# Reshaping a nanobody against a TrmB domain protein

The target is the transcription regulator TrmB N-terminal domain-containing protein from Sulfolobaceae.

Target sequence: MNSLTGGFTEMRKNTPAKIMKLLESGPKSAGEIASVLNIQSKEVYPCVRRLVKWGFVEAEGTANLRIYRLTDKYYQFKEYAERANLSDAISELEKILKRKLTNDEIYALVWLRVRLWRQ

Starting nanobody, numbered sequentially along the chain: QVQLVESGGGLVRTGGSLRLSCAASGSSSRYFDFKWYRQAPGLQREWIATISFDSTTEYASSVEGRFTGSRENEETVYLYLNNLEPEDTAVYYCEVRDLITQESYWGQGTQVTVSS

Predicted starting complex, target first:
Amino acid sequence: MNSLTGGFTEMRKNTPAKIMKLLESGPKSAGEIASVLNIQSKEVYPCVRRLVKWGFVEAEGTANLRIYRLTDKYYQFKEYAERANLSDAISELEKILKRKLTNDEIYALVWLRVRLWRQ
Amino acid sequence: QVQLVESGGGLVRTGGSLRLSCAASGSSSRYFDFKWYRQAPGLQREWIATISFDSTTEYASSVEGRFTGSRENEETVYLYLNNLEPEDTAVYYCEVRDLITQESYWGQGTQVTVSS
């Protein structure tokens, strides 16, 4: 009971993190991501859409030639999400960027800390 | 600074259901993890559920399948208690953790009593 339900929940909960880790080795199409992670493409698209909205992944090309890659913003935010104090990390990021982070960016930073580092 | 209000406890018969709620107030932060615990008389407080800021949920094996957590909004969560048994009789507590400041706050608890 617990393992089957928990297993599906944990796999879906971790899918965006697995996608980002996979993309650290280079750009990939949704089909390549799905194949490597042994999941269906329909599971990949919502995850990459969220990551694109956050600015962590960018898409290039059209239709069947679309590939996804990690952005400089992802690596910058990943580094600061590892800091012990997120209030200080936010302040330092805002100083570097010379602007306030958006609510989506703060959410994404918290998400990176919780989903990439808690495990 | 953060204040928690738990509610929804009460007396129910075996097999009954209740909905508990936990509402956090008094903070400008909206990045909260909520955890539910319970404590039966003479026993240690036990973790039973986590409802994360992104609405994902985790459950202790003792309640999985019977209890369901959900997030109403950034400041309010529910715990649905189904198929209640006398062994579920306890005071139920909510803990909230502010993920930016890393501070934790606790409510006063709400009593759940399950009769034969």
């Amino acid at each position: 009971m617990n393992s089957l339900t928990g297993g599906f929940t944990e796999m879906r909960k971790n899918t965006p993190a697995k996608i980002m880790k996979l993309l650290e080795s280079g750009p990939k199409s949704a089909g390549e991501i799905a194949s490597v992670l042994n999941i269906q493409s329909k599971e990949v698209y919502p995850c990459v859409r969220r990551l694109v909205k956050w600015g962590f992944v960018e898409a290039e090309g059209t239709a069947n030639l679309r590939i996804y890659r990690l952005t400089d913003k992802y690596y910058q935010f990943k580094e600061y999400a590892e800091r012990a104090n997120l209030s200080d990390a936010i302040s330092e990021l805002e100083k570097i960027l010379k602007r306030k982070l958006t609510n989506d960016e703060i959410y994404a930073l918290v998400w990176l800390r919780v989903r990439l580092w808690r495990q | 600074q953060v204040q928690l209000v738990e509610s929804g406890g009460g007396l129910v018969r075996t097999g009954g259901s209740l909905r508990l709620s936990c509402a956090a107030s008094g903070s400008s932060s909206r990045y909260f993890d909520f955890k539910w615990y319970r404590q039966a008389p003479g026993l240690q407080r036990e973790w039973i559920a986590t409802i994360s800021f992104d609405s994902t949920t985790e459950y202790a094996s003792s309640v999985e399948g019977r209890f369901t957590g959900s997030r109403e909004n950034e400041e309010t969560v529910y715990l649905y208690l189904n198929n209640l048994e006398p062994e579920d009789t306890a005071v139920y507590y909510c803990e909230v953790r502010d993920l930016i400041t890393q501070e934790s706050y606790w409510g006063q608890g709400t009593q759940v009593t399950v009769s034969s």

All structures and outcomes here are computed, so each verdict comes from a prediction rather than a laboratory measurement.

## Trial 1: p.Ser52Val + p.Phe53Leu

In the binder's CDR2, Ser52 grazes target Arg115, while Phe53 rests against target Tyr107, Val110, Trp111 and Val114. What happens if both become aliphatic?

Result: Predicted binding is greatly reduced, and no reliable pose emerges. Losing the broad aromatic ring may be responsible, but the two replacements cannot be separated.

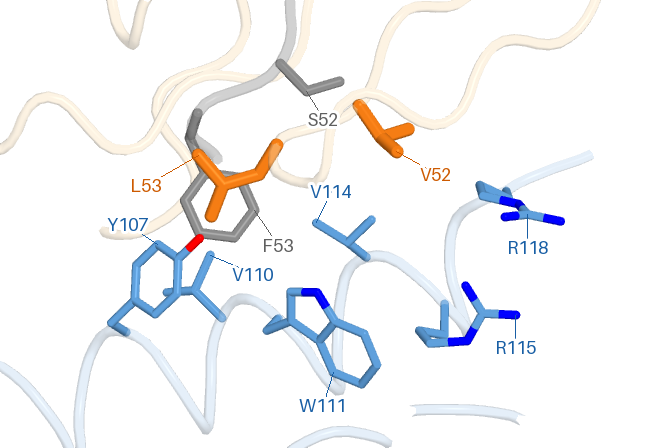
Binder p.Ser52Val + p.Phe53Leu near target Tyr107, Trp111 and Arg115, with old side chains gray, new ones orange and target residues blue. The close-ups each come from a single predicted structure, whose polar contacts are dashed; the text counts only contacts that most of the models share.

## Trial 2: p.Leu99Pro

The binder's Leu99, in CDR3, lies against target Val110. Can proline do the same job?

Result: The modelled interaction gets much weaker, with no dependable placement of the binder. Proline has less reach and restricts the backbone, which could disturb the loop.

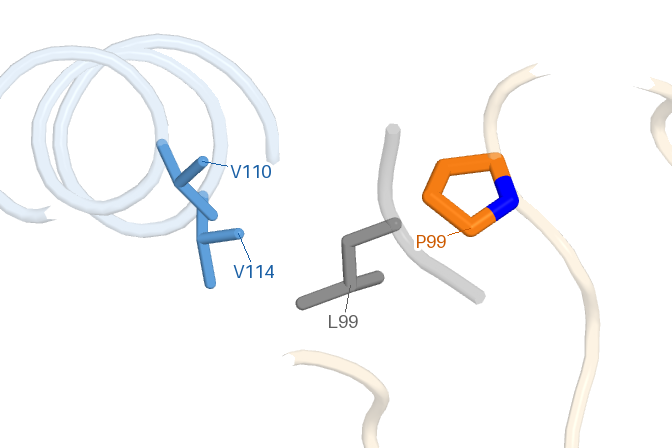
Binder p.Leu99Pro, laid onto the earlier pose, with target Val110 and Val114.

## Trial 3: p.Thr56Gly + p.Glu58Lys

In the binder's CDR2, Thr56 touches target Lys13 and hydrogen-bonds to target Arg115; Glu58 has no lasting contact. What follows from removing one side chain and reversing the other's charge?

Result: Predicted binding falls sharply, and the pose is uncertain. Lost threonine contacts or added positive charge near a basic surface could each contribute.

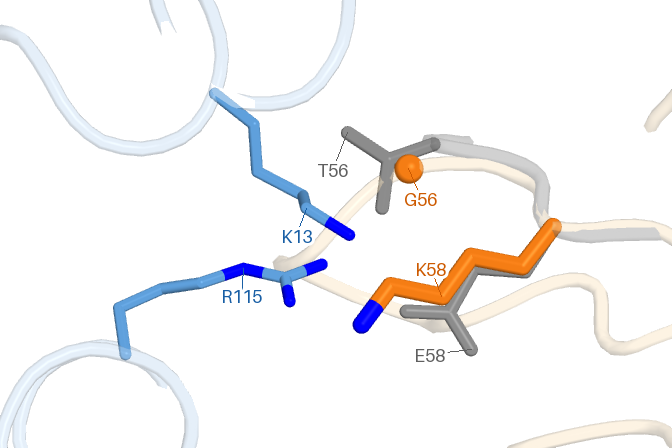
Binder p.Thr56Gly + p.Glu58Lys, laid onto the earlier pose, with target Lys13 and Arg115.

## Trial 4: p.Asp33Trp + p.Asp54Ile

The binder's Asp33, in CDR1, has no regular partner, whereas its Asp54, in CDR2, forms a salt bridge with target Arg115. How do hydrophobic replacements fare?

Result: The modelled interaction is far weaker and yields no trustworthy pose. Isoleucine cannot form the salt bridge, though the bulky tryptophan may also matter.

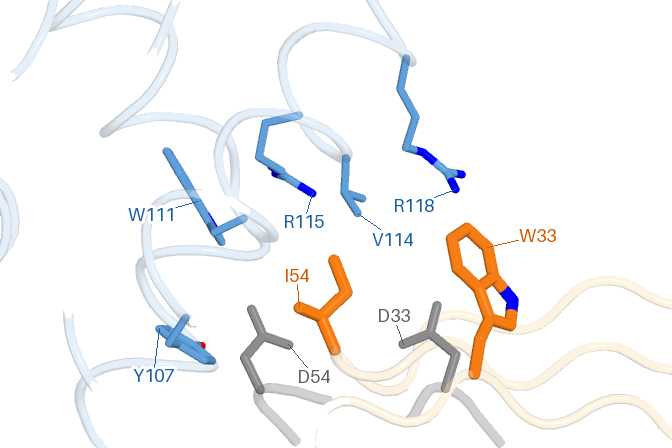
Binder p.Asp33Trp + p.Asp54Ile with target Tyr107, Trp111 and Arg115.

## Trial 5: p.Gln102Glu + p.Glu103Lys

In the binder's CDR3, Gln102 hydrogen-bonds to the backbone of target Ala84, and Glu103 makes no persistent contact. What does rearranging the charges do?

Result: Predicted binding is improved, and both replacements enter the parent sequence. Binder Glu102 forms a salt bridge with target Arg113, and binder Ile100 gains contact with target Ile90. Lys103 finds no stable partner, so the new bridge is the likelier explanation, although neither replacement is tested alone.

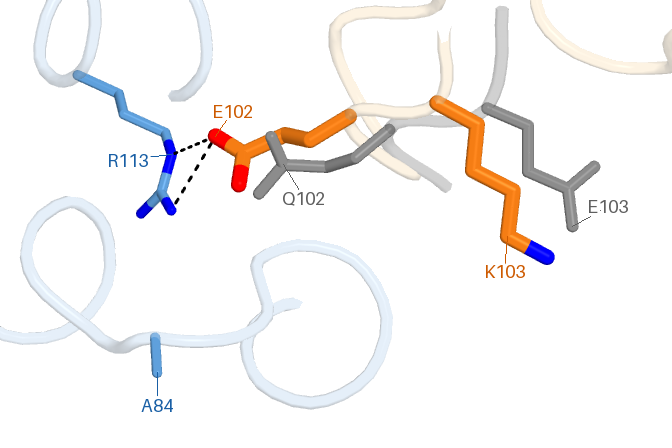
Binder p.Gln102Glu + p.Glu103Lys with target Ala84 and Arg113.

## Trial 6: p.Phe53Val

The binder's Phe53 covers Tyr107, Val110, Trp111 and Val114 on a target helix. How does a small hydrophobic residue compare?

Result: The modelled interaction gets weaker. Binder Val53 only brushes target Tyr107, Val110 and Val114. Binder Asp54 now touches target Trp111, and binder Thr56 leans on target Arg115, but these additions apparently cannot make up for the missing ring.

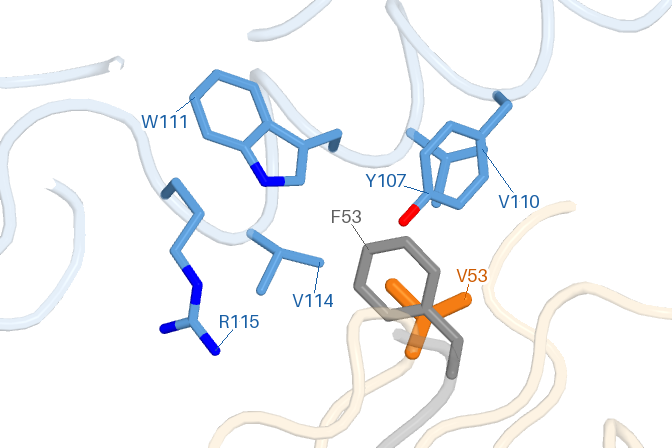
Binder p.Phe53Val with target Tyr107, Val110, Trp111 and Val114.

## Trial 7: p.Ser52Thr

The binder's Ser52 just reaches target Arg115. Does an extra methyl group matter?

Result: Predicted binding is essentially unchanged, and the parent sequence keeps serine. Threonine makes the same glancing contact, suggesting that either small hydroxyl side chain fits.

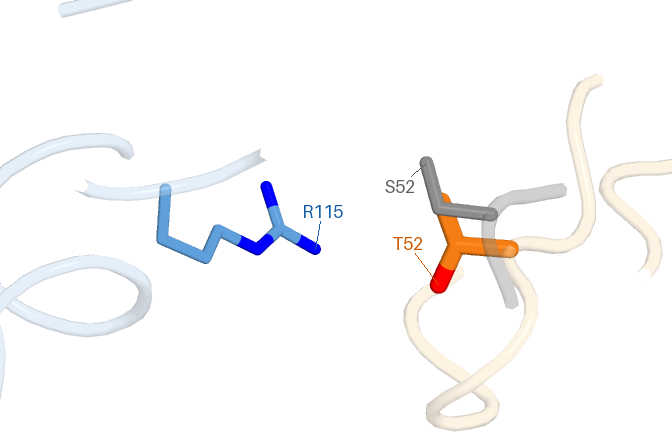
Binder p.Ser52Thr beside target Arg115.

## Trial 8: p.Asp54Phe

The binder's Asp54 pairs with target Arg115, near the target's aromatic residues. What if a ring replaces the charge?

Result: Predicted binding is reduced. The pose shifts, with binder Phe54 against target Tyr107, Trp111 and Arg115. Binder Phe53 loses target Trp111 and Val114, while binder Thr56 meets target Arg12 but loses its hydrogen bond to Arg115. The new packing seems a poor trade for the salt bridge and neighboring contacts.

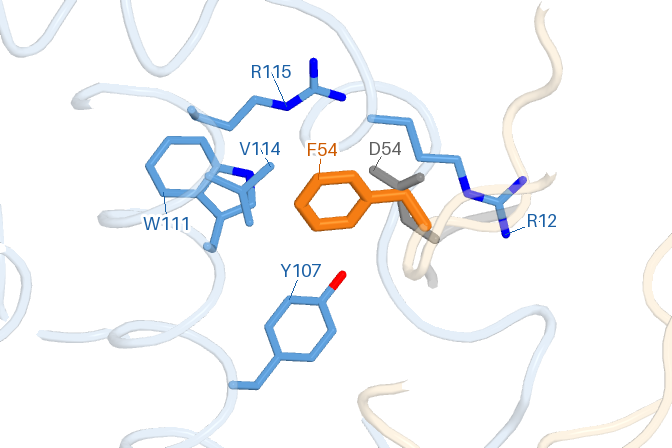
Binder p.Asp54Phe with target Tyr107, Trp111 and Arg115, the old binder laid onto the new pose.

## Trial 9: p.Asp54Asn

Asparagine closely matches the shape of binder Asp54, the partner of target Arg115. Can a neutral amide stand in?

Result: The modelled interaction gets much weaker, leaving no credible pose. Because the shape changes so little, the negative charge appears to be what counts.

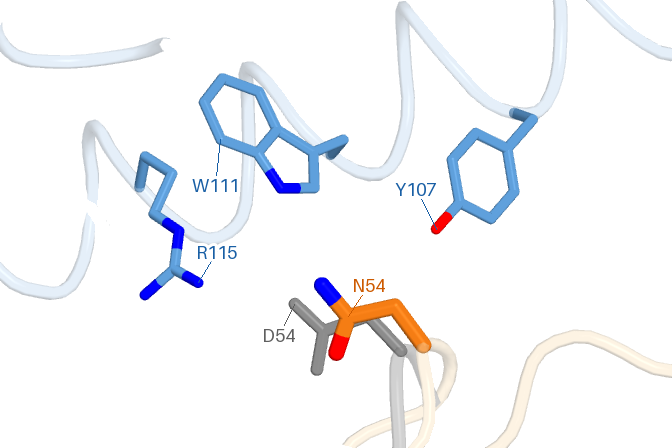
Binder p.Asp54Asn with target Tyr107, Trp111 and Arg115.

## Trial 10: p.Phe53Tyr

The ring of binder Phe53 sits among target Tyr107, Val110, Trp111 and Val114. What does adding a hydroxyl do?

Result: Predicted binding drops steeply, and the binder cannot be placed reliably. The hydroxyl may be too bulky or polar for this hydrophobic patch.

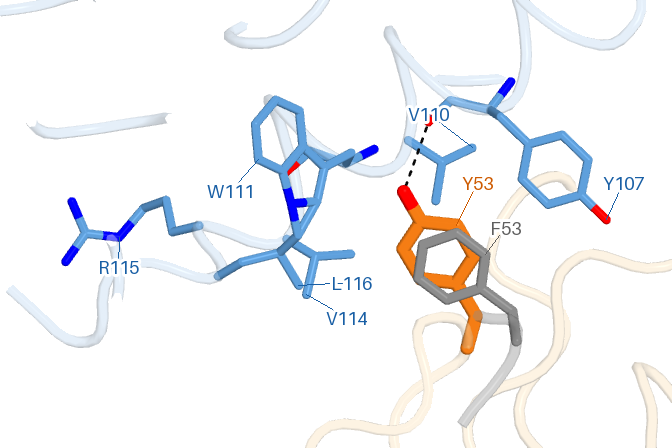
Binder p.Phe53Tyr with target Tyr107, Val110, Trp111 and Val114.

## Trial 11: p.Tyr31Ile

In CDR1, the binder's Tyr31 lies against target Ile106, Tyr107 and Val110. How does a compact, branched side chain fare here?

Result: The modelled interaction gets much stronger, and Ile31 joins the parent sequence. It keeps the same partners, while binder Glu102 gains a salt bridge with target Arg118. Isoleucine may fit this nonpolar surface more snugly and let the binder settle, though the contacts alone do not explain so large a gain.

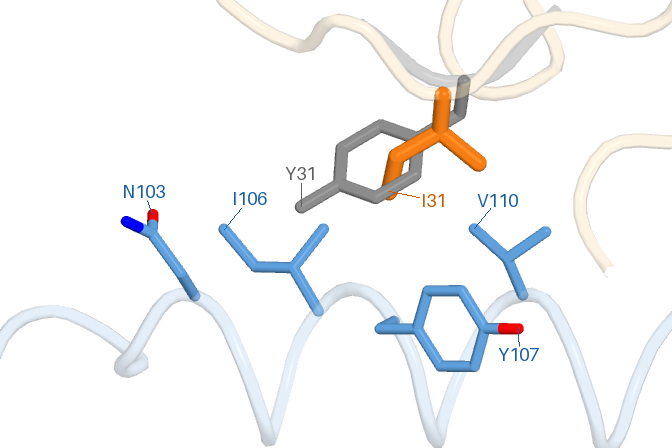
Binder p.Tyr31Ile with target Ile106, Tyr107 and Val110.

## Trial 12: p.Thr56Tyr

The binder's Thr56 contacts target Lys13 and hydrogen-bonds to target Arg115. What happens with a large aromatic residue in its place?

Result: Predicted binding is improved, so Tyr56 is carried forward. The hydrogen bond disappears, but the ring lies against target Thr9 and Lys13, and binder Ile100 reaches target Val110. Broader packing on the helix near the target's N-terminus probably outweighs the lost bond.

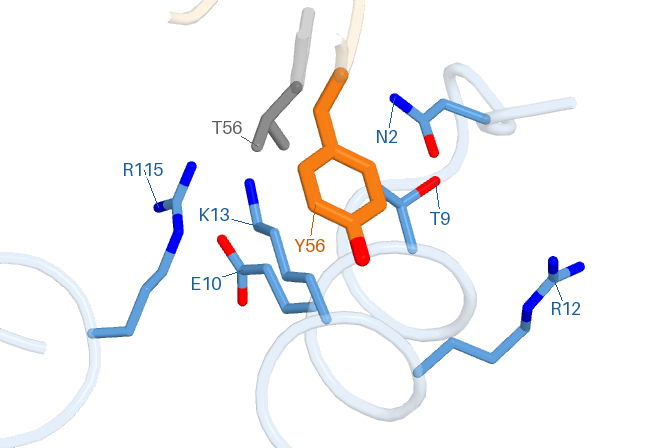
Binder p.Thr56Tyr with target Thr9, Lys13 and Arg115.

## Trial 13: p.Phe53Ile

Binder Phe53 still spans target Tyr107, Val110, Trp111 and Val114. How does isoleucine behave at this position?

Result: Predicted binding is greatly reduced. In a shifted pose, binder Ile53 makes a backbone hydrogen bond to target Tyr107 and keeps its packing partners except Val114. Binder Asp54 touches target Trp111, binder Tyr56 touches target Arg115, and binder Glu58 takes over target Arg118 from binder Glu102. These new contacts apparently cannot offset a poorer fit than the flat ring provides.

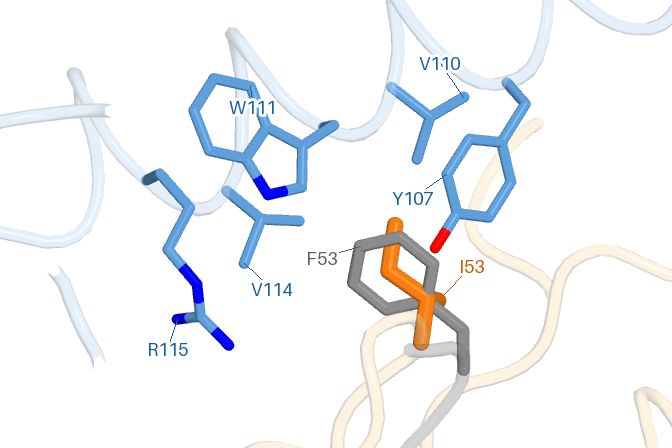
Binder p.Phe53Ile with target Tyr107, Val110, Trp111 and Val114.

## Trial 14: p.Leu99Val

The binder's Leu99 meets target Val110. Does shortening it make a difference?

Result: The modelled interaction gets weaker. Binder Val99 still touches target Val110, and binder Asp54 adds contact with target Trp111, so the contacts do not explain the decline. Valine, like proline, may fill the space less well than leucine.

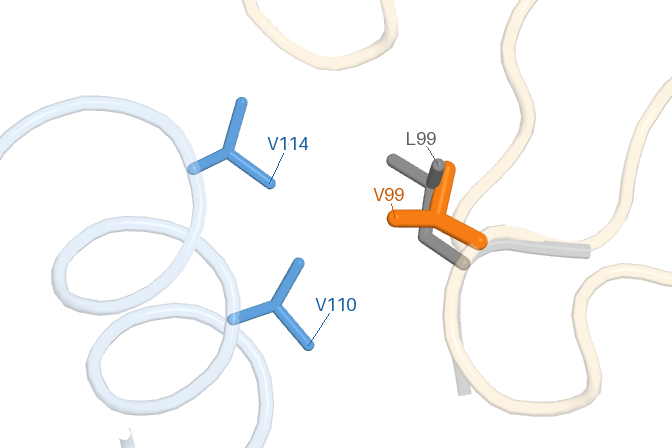
Binder p.Leu99Val with target Val110 and Val114.

## Trial 15: p.Phe53Met + p.Thr57His

In the binder's CDR2, Phe53 covers the target patch from Tyr107 to Val114, while Thr57 has no consistent contact. What do flexible methionine and a nearby histidine bring?

Result: Predicted binding is reduced, and the pose moves. Binder Met53 makes a backbone hydrogen bond to target Tyr107 and packs against Tyr107, Val110 and Trp111, but misses Val114. Binder Asp54 touches target Trp111, and binder Tyr56 hydrogen-bonds to the backbone of target Lys13. His57 stays unengaged, making the lost ring the likelier, though unproven, cause.

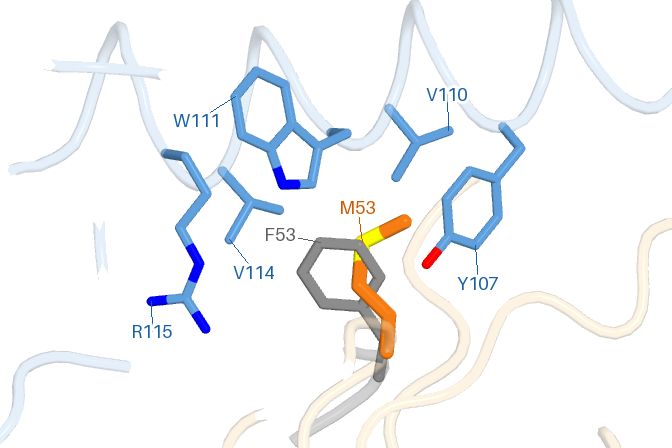
Binder p.Phe53Met with target Tyr107, Val110, Trp111 and Val114.

## Trial 16: p.Phe53Tyr

Binder Phe53 contacts target Tyr107, Val110, Trp111 and Val114, as in trial 10. How does tyrosine fare now that the parent sequence carries Ile31 and Tyr56?

Result: Again the modelled interaction is much weaker. Binder Tyr53 keeps the same partners, but the pose shifts: binder Ile31 loses target Tyr107, and binder Glu102 loses target Arg118. Accommodating the hydroxyl seems to disturb contacts elsewhere.

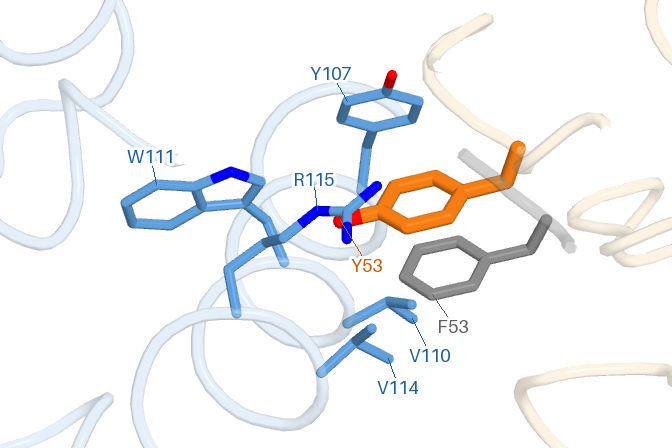
Binder p.Phe53Tyr in the updated parent sequence, with target Tyr107, Val110, Trp111 and Val114.

## What this target wants from a binder

The best design comes from trial 12 and carries p.Tyr31Ile + p.Thr56Tyr + p.Gln102Glu + p.Glu103Lys. Its interface is confidently modelled, and its predicted binding is far stronger than at the start.

Final sequence: QVQLVESGGGLVRTGGSLRLSCAASGSSSRIFDFKWYRQAPGLQREWIATISFDSYTEYASSVEGRFTGSRENEETVYLYLNNLEPEDTAVYYCEVRDLITEKSYWGQGTQVTVSS

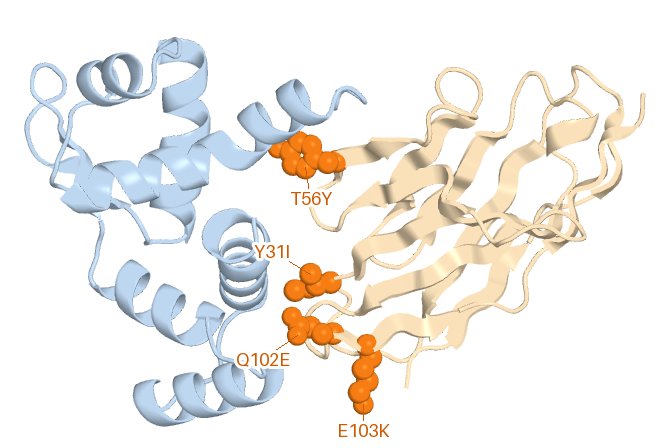
The final complex, with the target pale blue, the binder pale orange and side chains that differ from the start as orange spheres.

The predictions favor close hydrophobic packing on the target helix bearing Ile106, Tyr107, Val110, Trp111 and Val114. On the binder, that means isoleucine at 31, phenylalanine at 53 and leucine at 99. Binder Ile100, never varied, adds contacts with target Ser87, Ile90 and Val110, while tyrosine at binder position 56 covers target Thr9 and Lys13.

Around this core, the predictions favor acidic partners for the target's arginines: binder Asp54 for Arg115, and binder Glu102 for Arg113 and Arg118. Binder Glu58 sits near the like-charged target Glu10, but its only replacement comes in an unfavorable pair, leaving its role unresolved.

In the binder, the predictions argue against neutralizing Asp54, shortening Leu99, or exchanging Phe53 for an aliphatic residue or even tyrosine.